# Recognition of UPF0234 protein Isop_3477 by a helical minibinder

The target was UPF0234 protein Isop_3477: MAASSNHSFDIVSEVNEVELHNAIQQARHEVAVRYDFKGTKAGIEYDKKNRCLTLTADHQGQLEAVVMVLKEKMLKRGVDHRALKRGKIEEASHDTVREVVTFHRGIEADDARKIVKEIKAMGLKVQAQIMDEKVRVTGKKIDDLQAVIAHLRKNGPEYPLQFENFT

The starting design was a minibinder of 73 residues: SEIEEVERQIDEVQRQKDEVNAKMVEVHKKMKEEGADMKALRRELAGLIAEMKNLVATKIALLQKLLNLKKAQ

Co-folded model of the target and the binder:
């Protein structure tokens, strides 16, 4: 089964780290210079240790504006804004707010299991194998593999998927 | 082409964002003047902030559309 001469492809969720870094710096700059943010607690700080961003603002409405700037710069650099993983908005000192955001990198085990379940529900003659941070789909018919791709493009998760490593 | 049309729409939205930002700068400048009508200026600034939010949301939608179109090529 696993050693078949079938066709295969990988389902991945990858982020271009260089472009993401550039987008974050561009967003930090805009938040620092735009007049509606000046004099406020609006800000973006990168936590390299935990690979996350801490967003701050005077209030929730402004925090959403900061998120929108970040999404804009991500998209400008070709990074899909759905890669941004929102956290819980929390109260911070002096009636400000903060949010820790992360980015989808790879497909976590729980997410991979959901993708495999979705593929199995299609009833096609394909095998979906969970691998480290990705899912490999193997099948005899190219048309079945293409149907899986089309289905996931239409009905897939809220974060971006890429399909690669075709054989 | 559809890509060129989306790119033109993005450029227009960016021009509108730049105009709104310039207006916010002018409102803020007026707020620092002696005798400024702070209630009227705060109302104007709030309107400009709302307009900026709408323009950014529009730009995000167009940029996502552009990204999707380029991936389909």
């Amino acid at each position: 089964m696993a050693a078949s001469s079938n066709h295969s492809f990988d389902i991945v969720s990858e982020v271009n780290e260089v472009e993401l870094h550039n987008a974050i710096q561009q967003a930090r700059h805009e938040v620092a210079v735009r007049y509606d943010f000046k004099g406020t607690k609006a800000g973006i700080e990168y936590d390299k240790k935990n690979r996350c961003l801490t967003l701050t603002a005077d209030h929730q409405g402004q925090l959403e504006a900061v998120v929108m700037v970040l999404k804009e710069k991500m998209l400008k650099r070709g990074v899909d804004h759905r890669a941004l993983k929102r956290g819980k908005i929390e109260e911070a000192s002096h009636d400000t707010v903060r949010e820790v955001v992360t980015f989808h990198r790879g497909i976590e085990a729980d997410d991979a299991r959901k993708i495999v379940k979705e593929i199995k529900a299609m009833g096609l003659k394909v095998q979906a194998q969970i691998m480290d941070e990705k899912v490999r789909v193997t099948g005899k018919k190219i048309d079945d593999l293409q149907a899986v791709i089309a289905h996931l493009r239409k009905n897939g998760p809220e974060y971006p998927l890429q399909f690669e490593n075709f054989t | 082409s559809e890509i060129e049309e989306v790119e033109r729409q993005i450029d227009e939205v960016q021009r509108q964002k730049d105009e709104v930002n310039a207006k916010m700068v002018e409102v803020h400048k007026k707020m620092k003047e002696e005798g400024a009508d702070m209630k009227a200026l705060r109302r104007e600034l709030a309107g400009l902030i709302a307009e900026m939010k709408n323009l950014v949301a529009t730009k995000i939608a167009l940029l996502q559309k552009l990204l999707n179109l380029k991936k389909a090529q």

The site was mostly helical. The binder's first helix lay against target Y35 and D36 and formed a salt bridge to E72. Its second helix also touched D36, then ran along target M68, K71, E72 and L75 to the loop residues G78 and D80 and the adjoining H81.

All structures here were modelled, so every effect on binding is a prediction rather than a measurement. Each round tested a substitution in the incumbent, the best design up to that point.

## Round 1: K71R

K71R left predicted affinity about the same, and the starting design remained the incumbent. In the binder's second helix, the lysine had only grazed target D80, whereas arginine formed a salt bridge with it. Binder M24 meanwhile lost its packing against target D36, which may have offset any benefit.

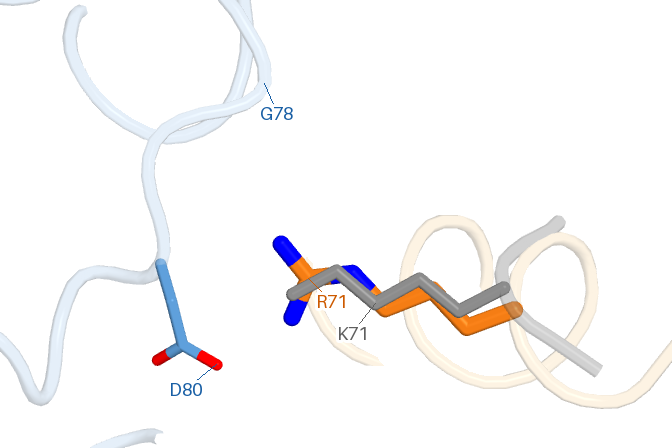
Binder K71R beside target G78 and D80, with the old side chain in gray, the new one in orange and target residues in blue. In every panel, a dashed line is a polar contact in that particular model; only those that persist from model to model count as bonds in the text.

## Round 2: Q14I

Predicted affinity decreased with Q14I, and the substitution was dropped. The first-helix glutamine had made glancing contact with target E72, while isoleucine found no stable partner. Binder Q64 also lost its hydrogen bond to target D80. A polar side chain may suit this margin beside a carboxylate better than a hydrocarbon does.

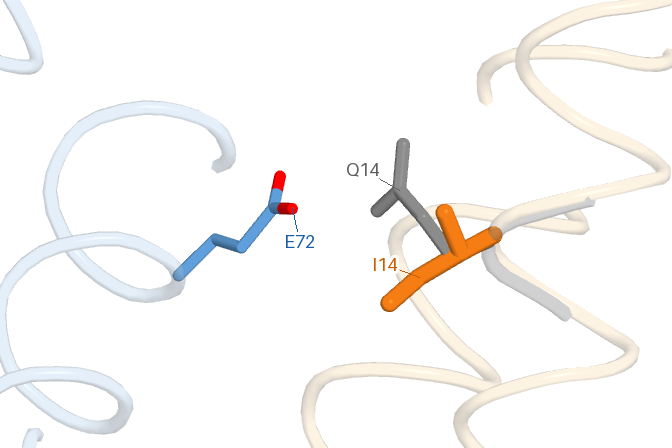
Binder Q14I, shown with target E72.

## Round 3: L63D

L63D was predicted to diminish binding greatly and was discarded. Leucine in the second helix had rested against target L75, but the aspartate variant could not be placed reliably on the target. The substitution probably both removed a hydrophobic contact and brought a negative charge close to target E72.

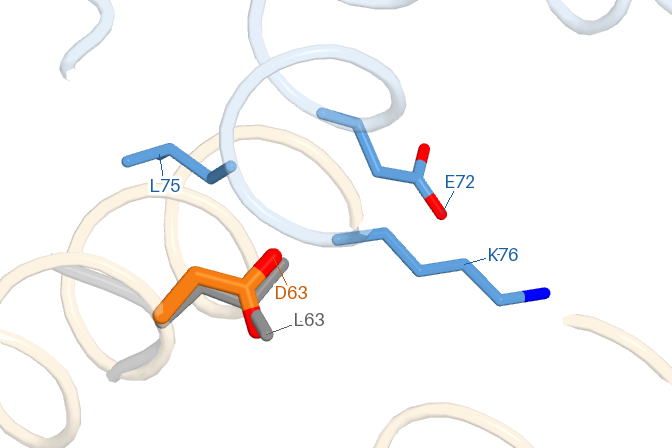
Binder L63D, laid onto the earlier design's pose, with target E72, L75 and K76.

## Round 4: V56Y

The modelled interface improved greatly with V56Y, which became the incumbent. Valine in the second helix had contacted only target M68. Tyrosine packed against target R34, M68, V69 and E72 and hydrogen-bonded to E30 and R34. Its ring apparently filled unused space while delivering a hydroxyl to polar partners.

Elsewhere, binder I60 gained contact with target H81, and binder L63 with target K76. The predicted gain came even though binder I49 lost target D36 and binder K59 now lay near the like charge of target K76.

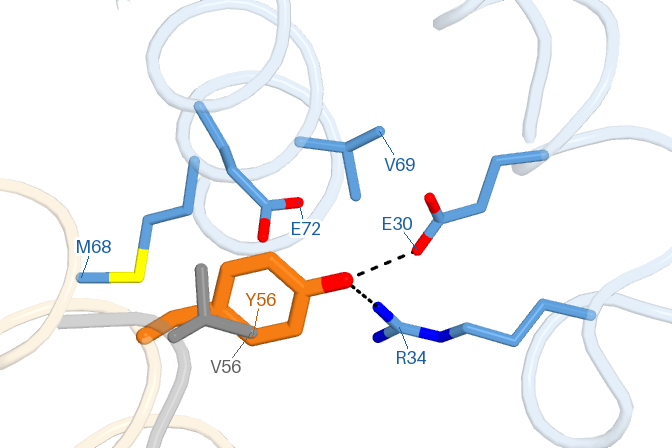
Binder V56Y among target E30, R34, M68, V69 and E72.

## Round 5: K59L

K59L was predicted to boost binding and was carried forward with V56Y. The second-helix lysine had formed a salt bridge with target E72 but also sat near the positive target K76. Leucine kept the packing against E72 without either charge interaction, and binder I49 regained target D36. Relief of repulsion, and perhaps a lower cost of shedding water, seemed to outweigh the lost salt bridge.

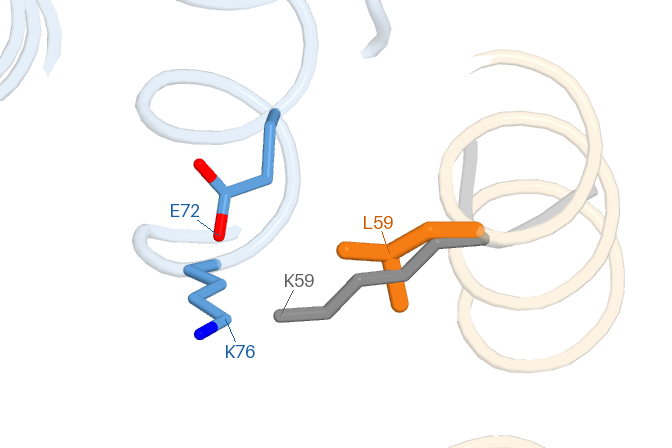
Binder K59L beside target E72 and K76.

## Round 6: Q64M

With Q64M, predicted affinity was essentially unchanged, so the incumbent stood. The second-helix glutamine had packed against target L75 and H81 and hydrogen-bonded to D80. Methionine lay against target D80 and R82 instead, and binder I60 lost contact with H81. The two arrangements appeared to be of similar worth.

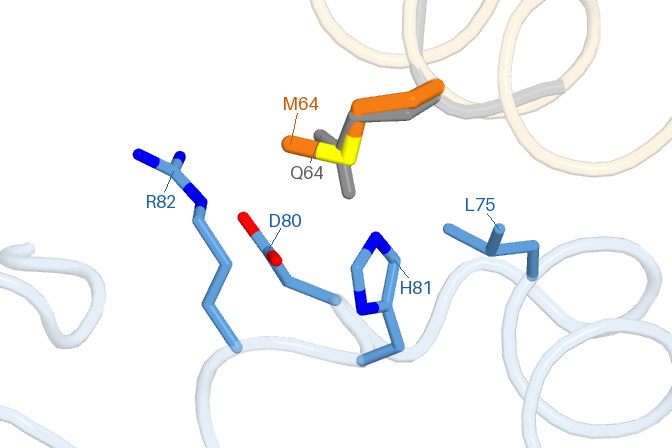
Binder Q64M with target L75, D80, H81 and R82.

## Round 7: V25I

V25I made no appreciable difference to the modelled interface and was not retained. Valine and isoleucine both rested on target Y35 from the first helix. The extra carbon reached no new partner, suggesting that valine already served this contact adequately.

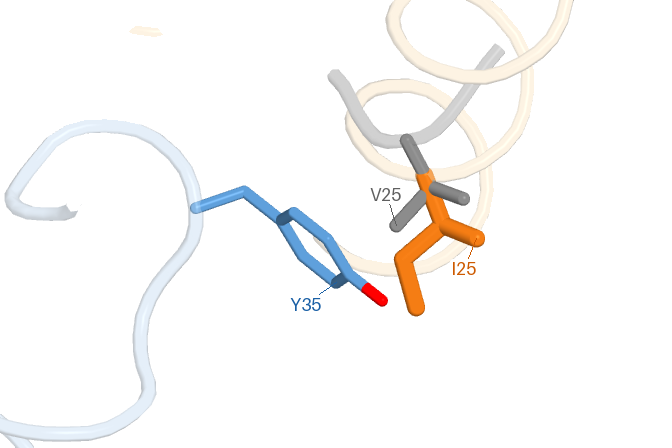
Binder V25I next to target Y35.

## Round 8: H28Y

Predicted affinity held roughly steady after H28Y, and the incumbent kept its histidine. Tyrosine preserved this first-helix contact with target Y35 and extended it to D36, while binder Y56 gained a hydrogen bond to target E72. The added contacts brought no evident advantage, possibly because they replaced comparable interactions with water.

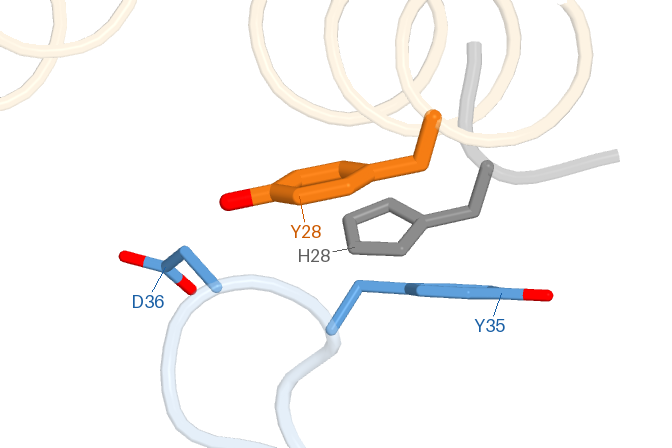
Binder H28Y alongside target Y35 and D36.

## Round 9: L67F

The modelled interface deteriorated sharply with L67F, which was rejected. Near the end of the second helix, phenylalanine met target G78 and D80 as leucine had. Binder Q64 lost its packing against target L75 but gained a hydrogen bond to H81, and binder Y56 gained one to target E72. These contacts did not readily explain so large a loss, though the rigid ring may have fitted the loop poorly.

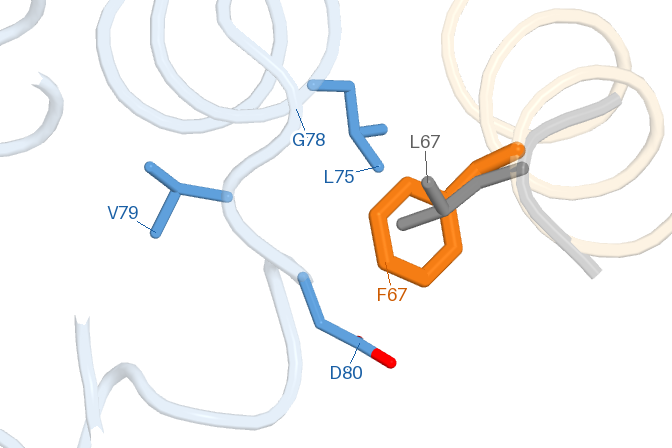
Binder L67F with target L75, G78, V79 and D80.

## Round 10: L63R

Predicted affinity increased with L63R, making V56Y/K59L/L63R the incumbent. Arginine retained leucine's packing against target E72, L75 and K76 and added a salt bridge to E72. Its long aliphatic stem probably stood in for leucine while its charged tip engaged the carboxylate. One possible cost was that binder K17 now sat near another positive residue, target K73.

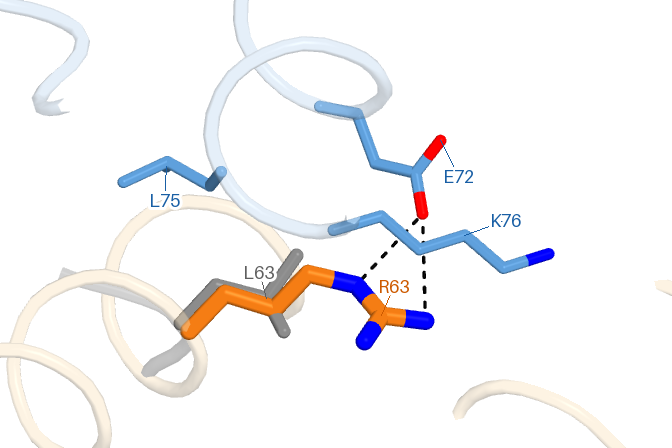
Binder L63R beside target E72, L75 and K76.

## Round 11: L67H

L67H gave much lower predicted affinity and was set aside. Leucine had covered target G78 and D80, whereas histidine held no lasting contact. Binder Q64, a helical turn away, also lost its packing against target L75 and H81 and its hydrogen bond to D80. This suggested that leucine helped seat the whole end of the helix.

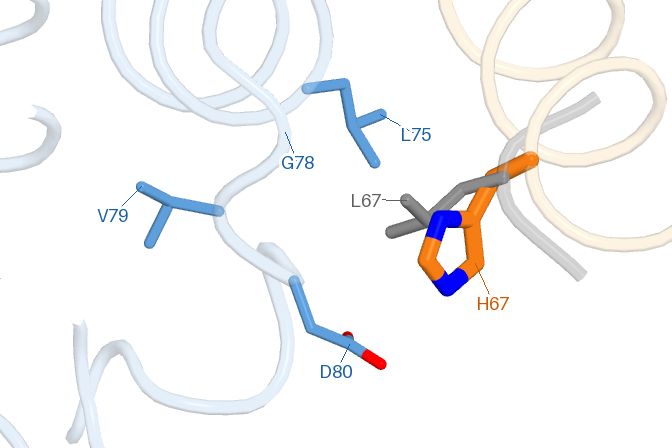
Binder L67H, shown with target L75, G78, V79 and D80.

## Round 12: M52Y

A large decrease in predicted affinity followed M52Y, and the incumbent was unchanged. The second-helix methionine had only brushed target R34, while tyrosine packed against it. Binder M24 lost contact with target D36, and binder K17 was no longer close to target K73. The bulky ring may have shifted the first helix, but the contacts left the size of the loss unexplained.

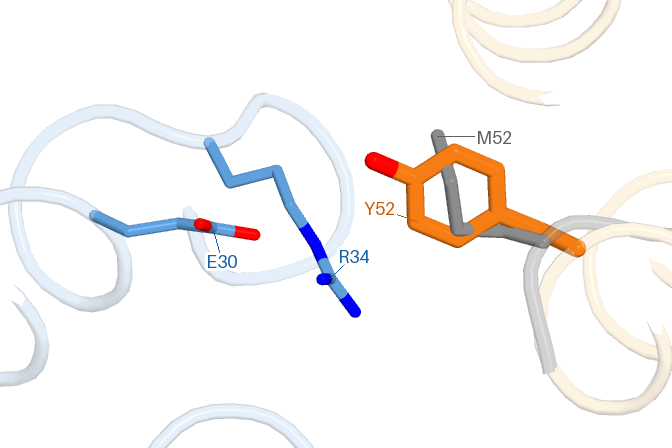
Binder M52Y near target E30 and R34.

## Round 13: R63V

R63V was predicted to diminish binding severely, so arginine stayed. It had provided packing against target E72, L75 and K76 and a salt bridge to E72, while the valine variant had no dependable bound arrangement. Because uncharged leucine had been tolerated here, loss of charge was unlikely to be the whole cause. Valine, like aspartate, was probably too short to span this surface.

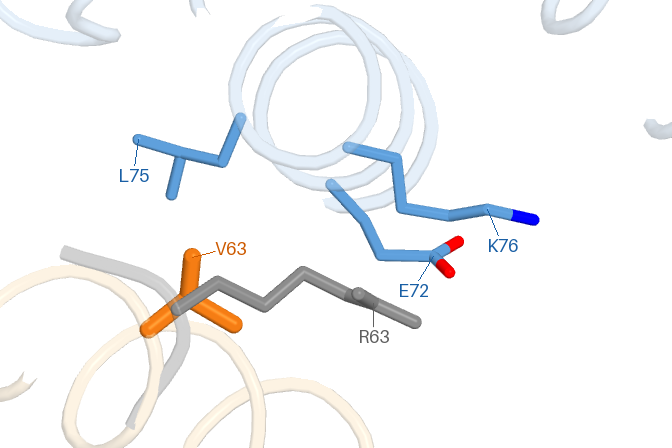
Binder R63V with target E72, L75 and K76.

## Round 14: L67Q

Predicted affinity was far lower with L67Q, which was not kept. Where leucine had packed against the loop, glutamine only skimmed target L75, G78 and D80. Binder I60 lost target K71, and binder Q64 lost both its contact with target L75 and its hydrogen bond to D80. Together with phenylalanine and histidine, this pointed to a need for leucine's shape as well as its hydrophobicity.

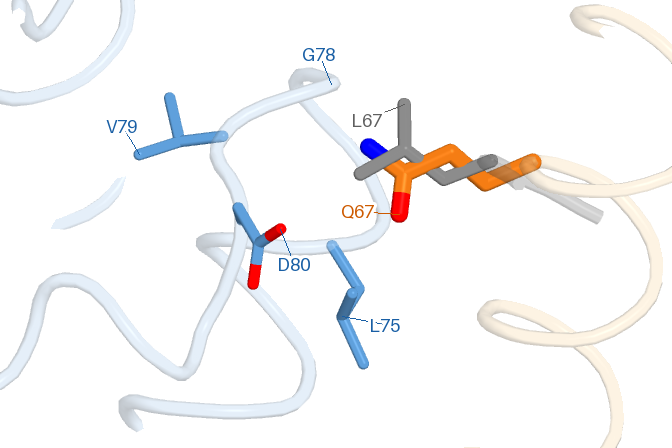
Binder L67Q alongside target L75, G78, V79 and D80.

## Round 15: I60V

With I60V the modelled interface deteriorated, and isoleucine was retained. Both side chains reached from the second helix to target M68, K71, E72, L75 and H81, so no lost partner accounted for the result. Valine, one carbon smaller, presumably filled the same space less snugly.

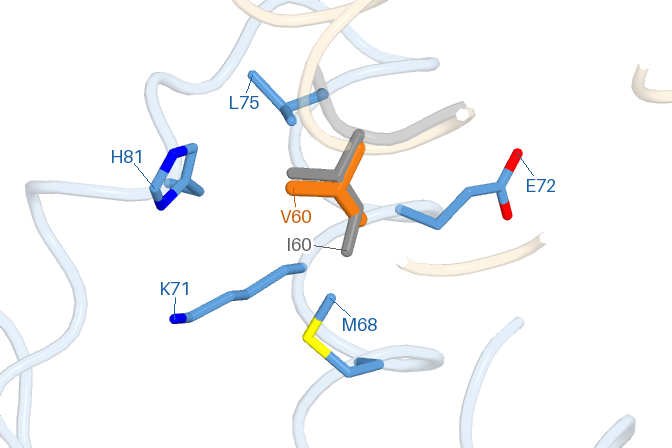
Binder I60V among target M68, K71, E72, L75 and H81.

## Round 16: M38K

M38K had little effect on predicted affinity and was not adopted. Neither side chain at this second-helix position made sustained contact with the target, which probably explained the indifference. Binder R63 came near the like charge of target K76 without an evident penalty.

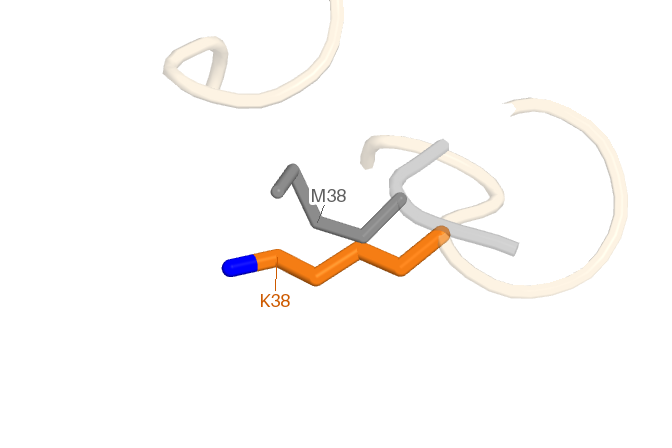
Binder M38K, with no target residue close enough to be drawn.

## Round 17: L59F

Predicted affinity decreased steeply with L59F, and the incumbent stood. Leucine had lain against target E72, but the phenylalanine variant yielded no trustworthy placement from which to read contacts. A broad, rigid ring may have been hard to accommodate where a flexible lysine or a smaller leucine had fitted.

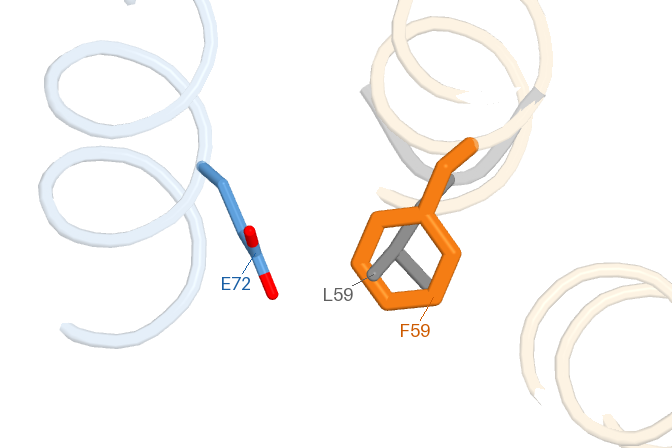
Binder L59F next to target E72.

## Round 18: L59H

L59H made the modelled interface deteriorate greatly and was rejected. Leucine's packing against target E72 gave way to a complex whose geometry was uncertain. Polarity alone seemed an unlikely cause, since lysine had been accommodated. Histidine and phenylalanine both carry a flat ring, which suggested a mismatch of shape.

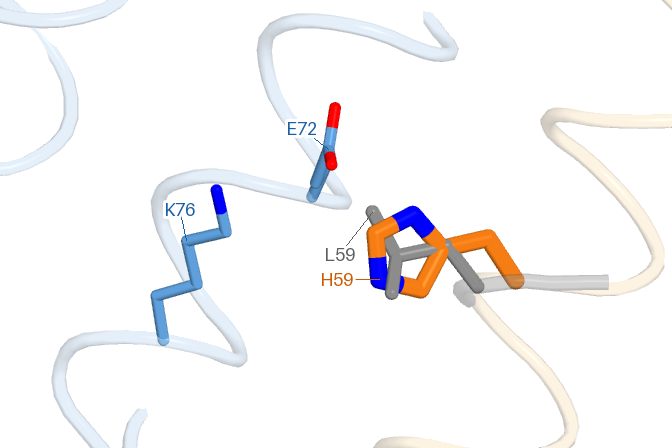
Binder L59H beside target E72 and K76.

## Round 19: Y56A

Y56A lowered predicted affinity, and tyrosine was kept. In the incumbent it had hydrogen-bonded to target E30 and packed against M68, V69 and E72, whereas alanine scarcely reached M68. The salt bridge to target E72 also passed from binder R63 to binder K17. As with valine, a small side chain apparently left this patch underfilled.

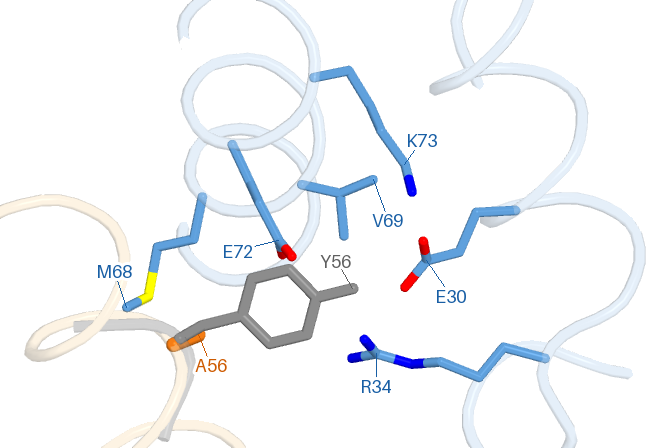
Binder Y56A with target E30, R34, M68, V69, E72 and K73.

## The final design and the target's preferences

The best design overall carried V56Y/K59L/L63R: SEIEEVERQIDEVQRQKDEVNAKMVEVHKKMKEEGADMKALRRELAGLIAEMKNLYATLIALRQKLLNLKKAQ

Its predicted affinity was much higher than that of the starting design, and its interface was modelled with confidence.

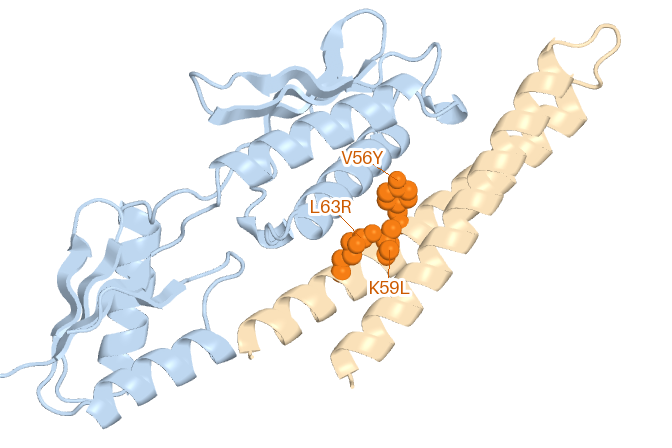
The whole final complex, with the target in pale blue, the binder in pale orange and the side chains that differ from the start as orange spheres.

The predictions favored an interface carried by one face of the binder's second helix. Position 56 did best with tyrosine, which covered target M68, V69 and E72 and hydrogen-bonded to E30. Position 59 preferred leucine against target E72, and position 60 preferred isoleucine to the smaller valine. Position 63 called for a side chain long enough to cover target L75 and K76, with arginine adding a salt bridge to E72. At position 67, leucine suited the target's G78 to D80 loop far better than any alternative tried.

Binder position 64 accepted glutamine or methionine, and first-helix positions 25 and 28 tolerated somewhat larger side chains against target Y35 without profiting from them.

On the binder, the predictions disfavored rings at 59 and 67, glutamine at 67, tyrosine at 52, isoleucine at 14, small residues at 56, and short or acidic residues at 63. Overall they favored closely fitted aliphatic side chains around one well-placed tyrosine, with a positive charge reaching target E72 from position 63 rather than 59.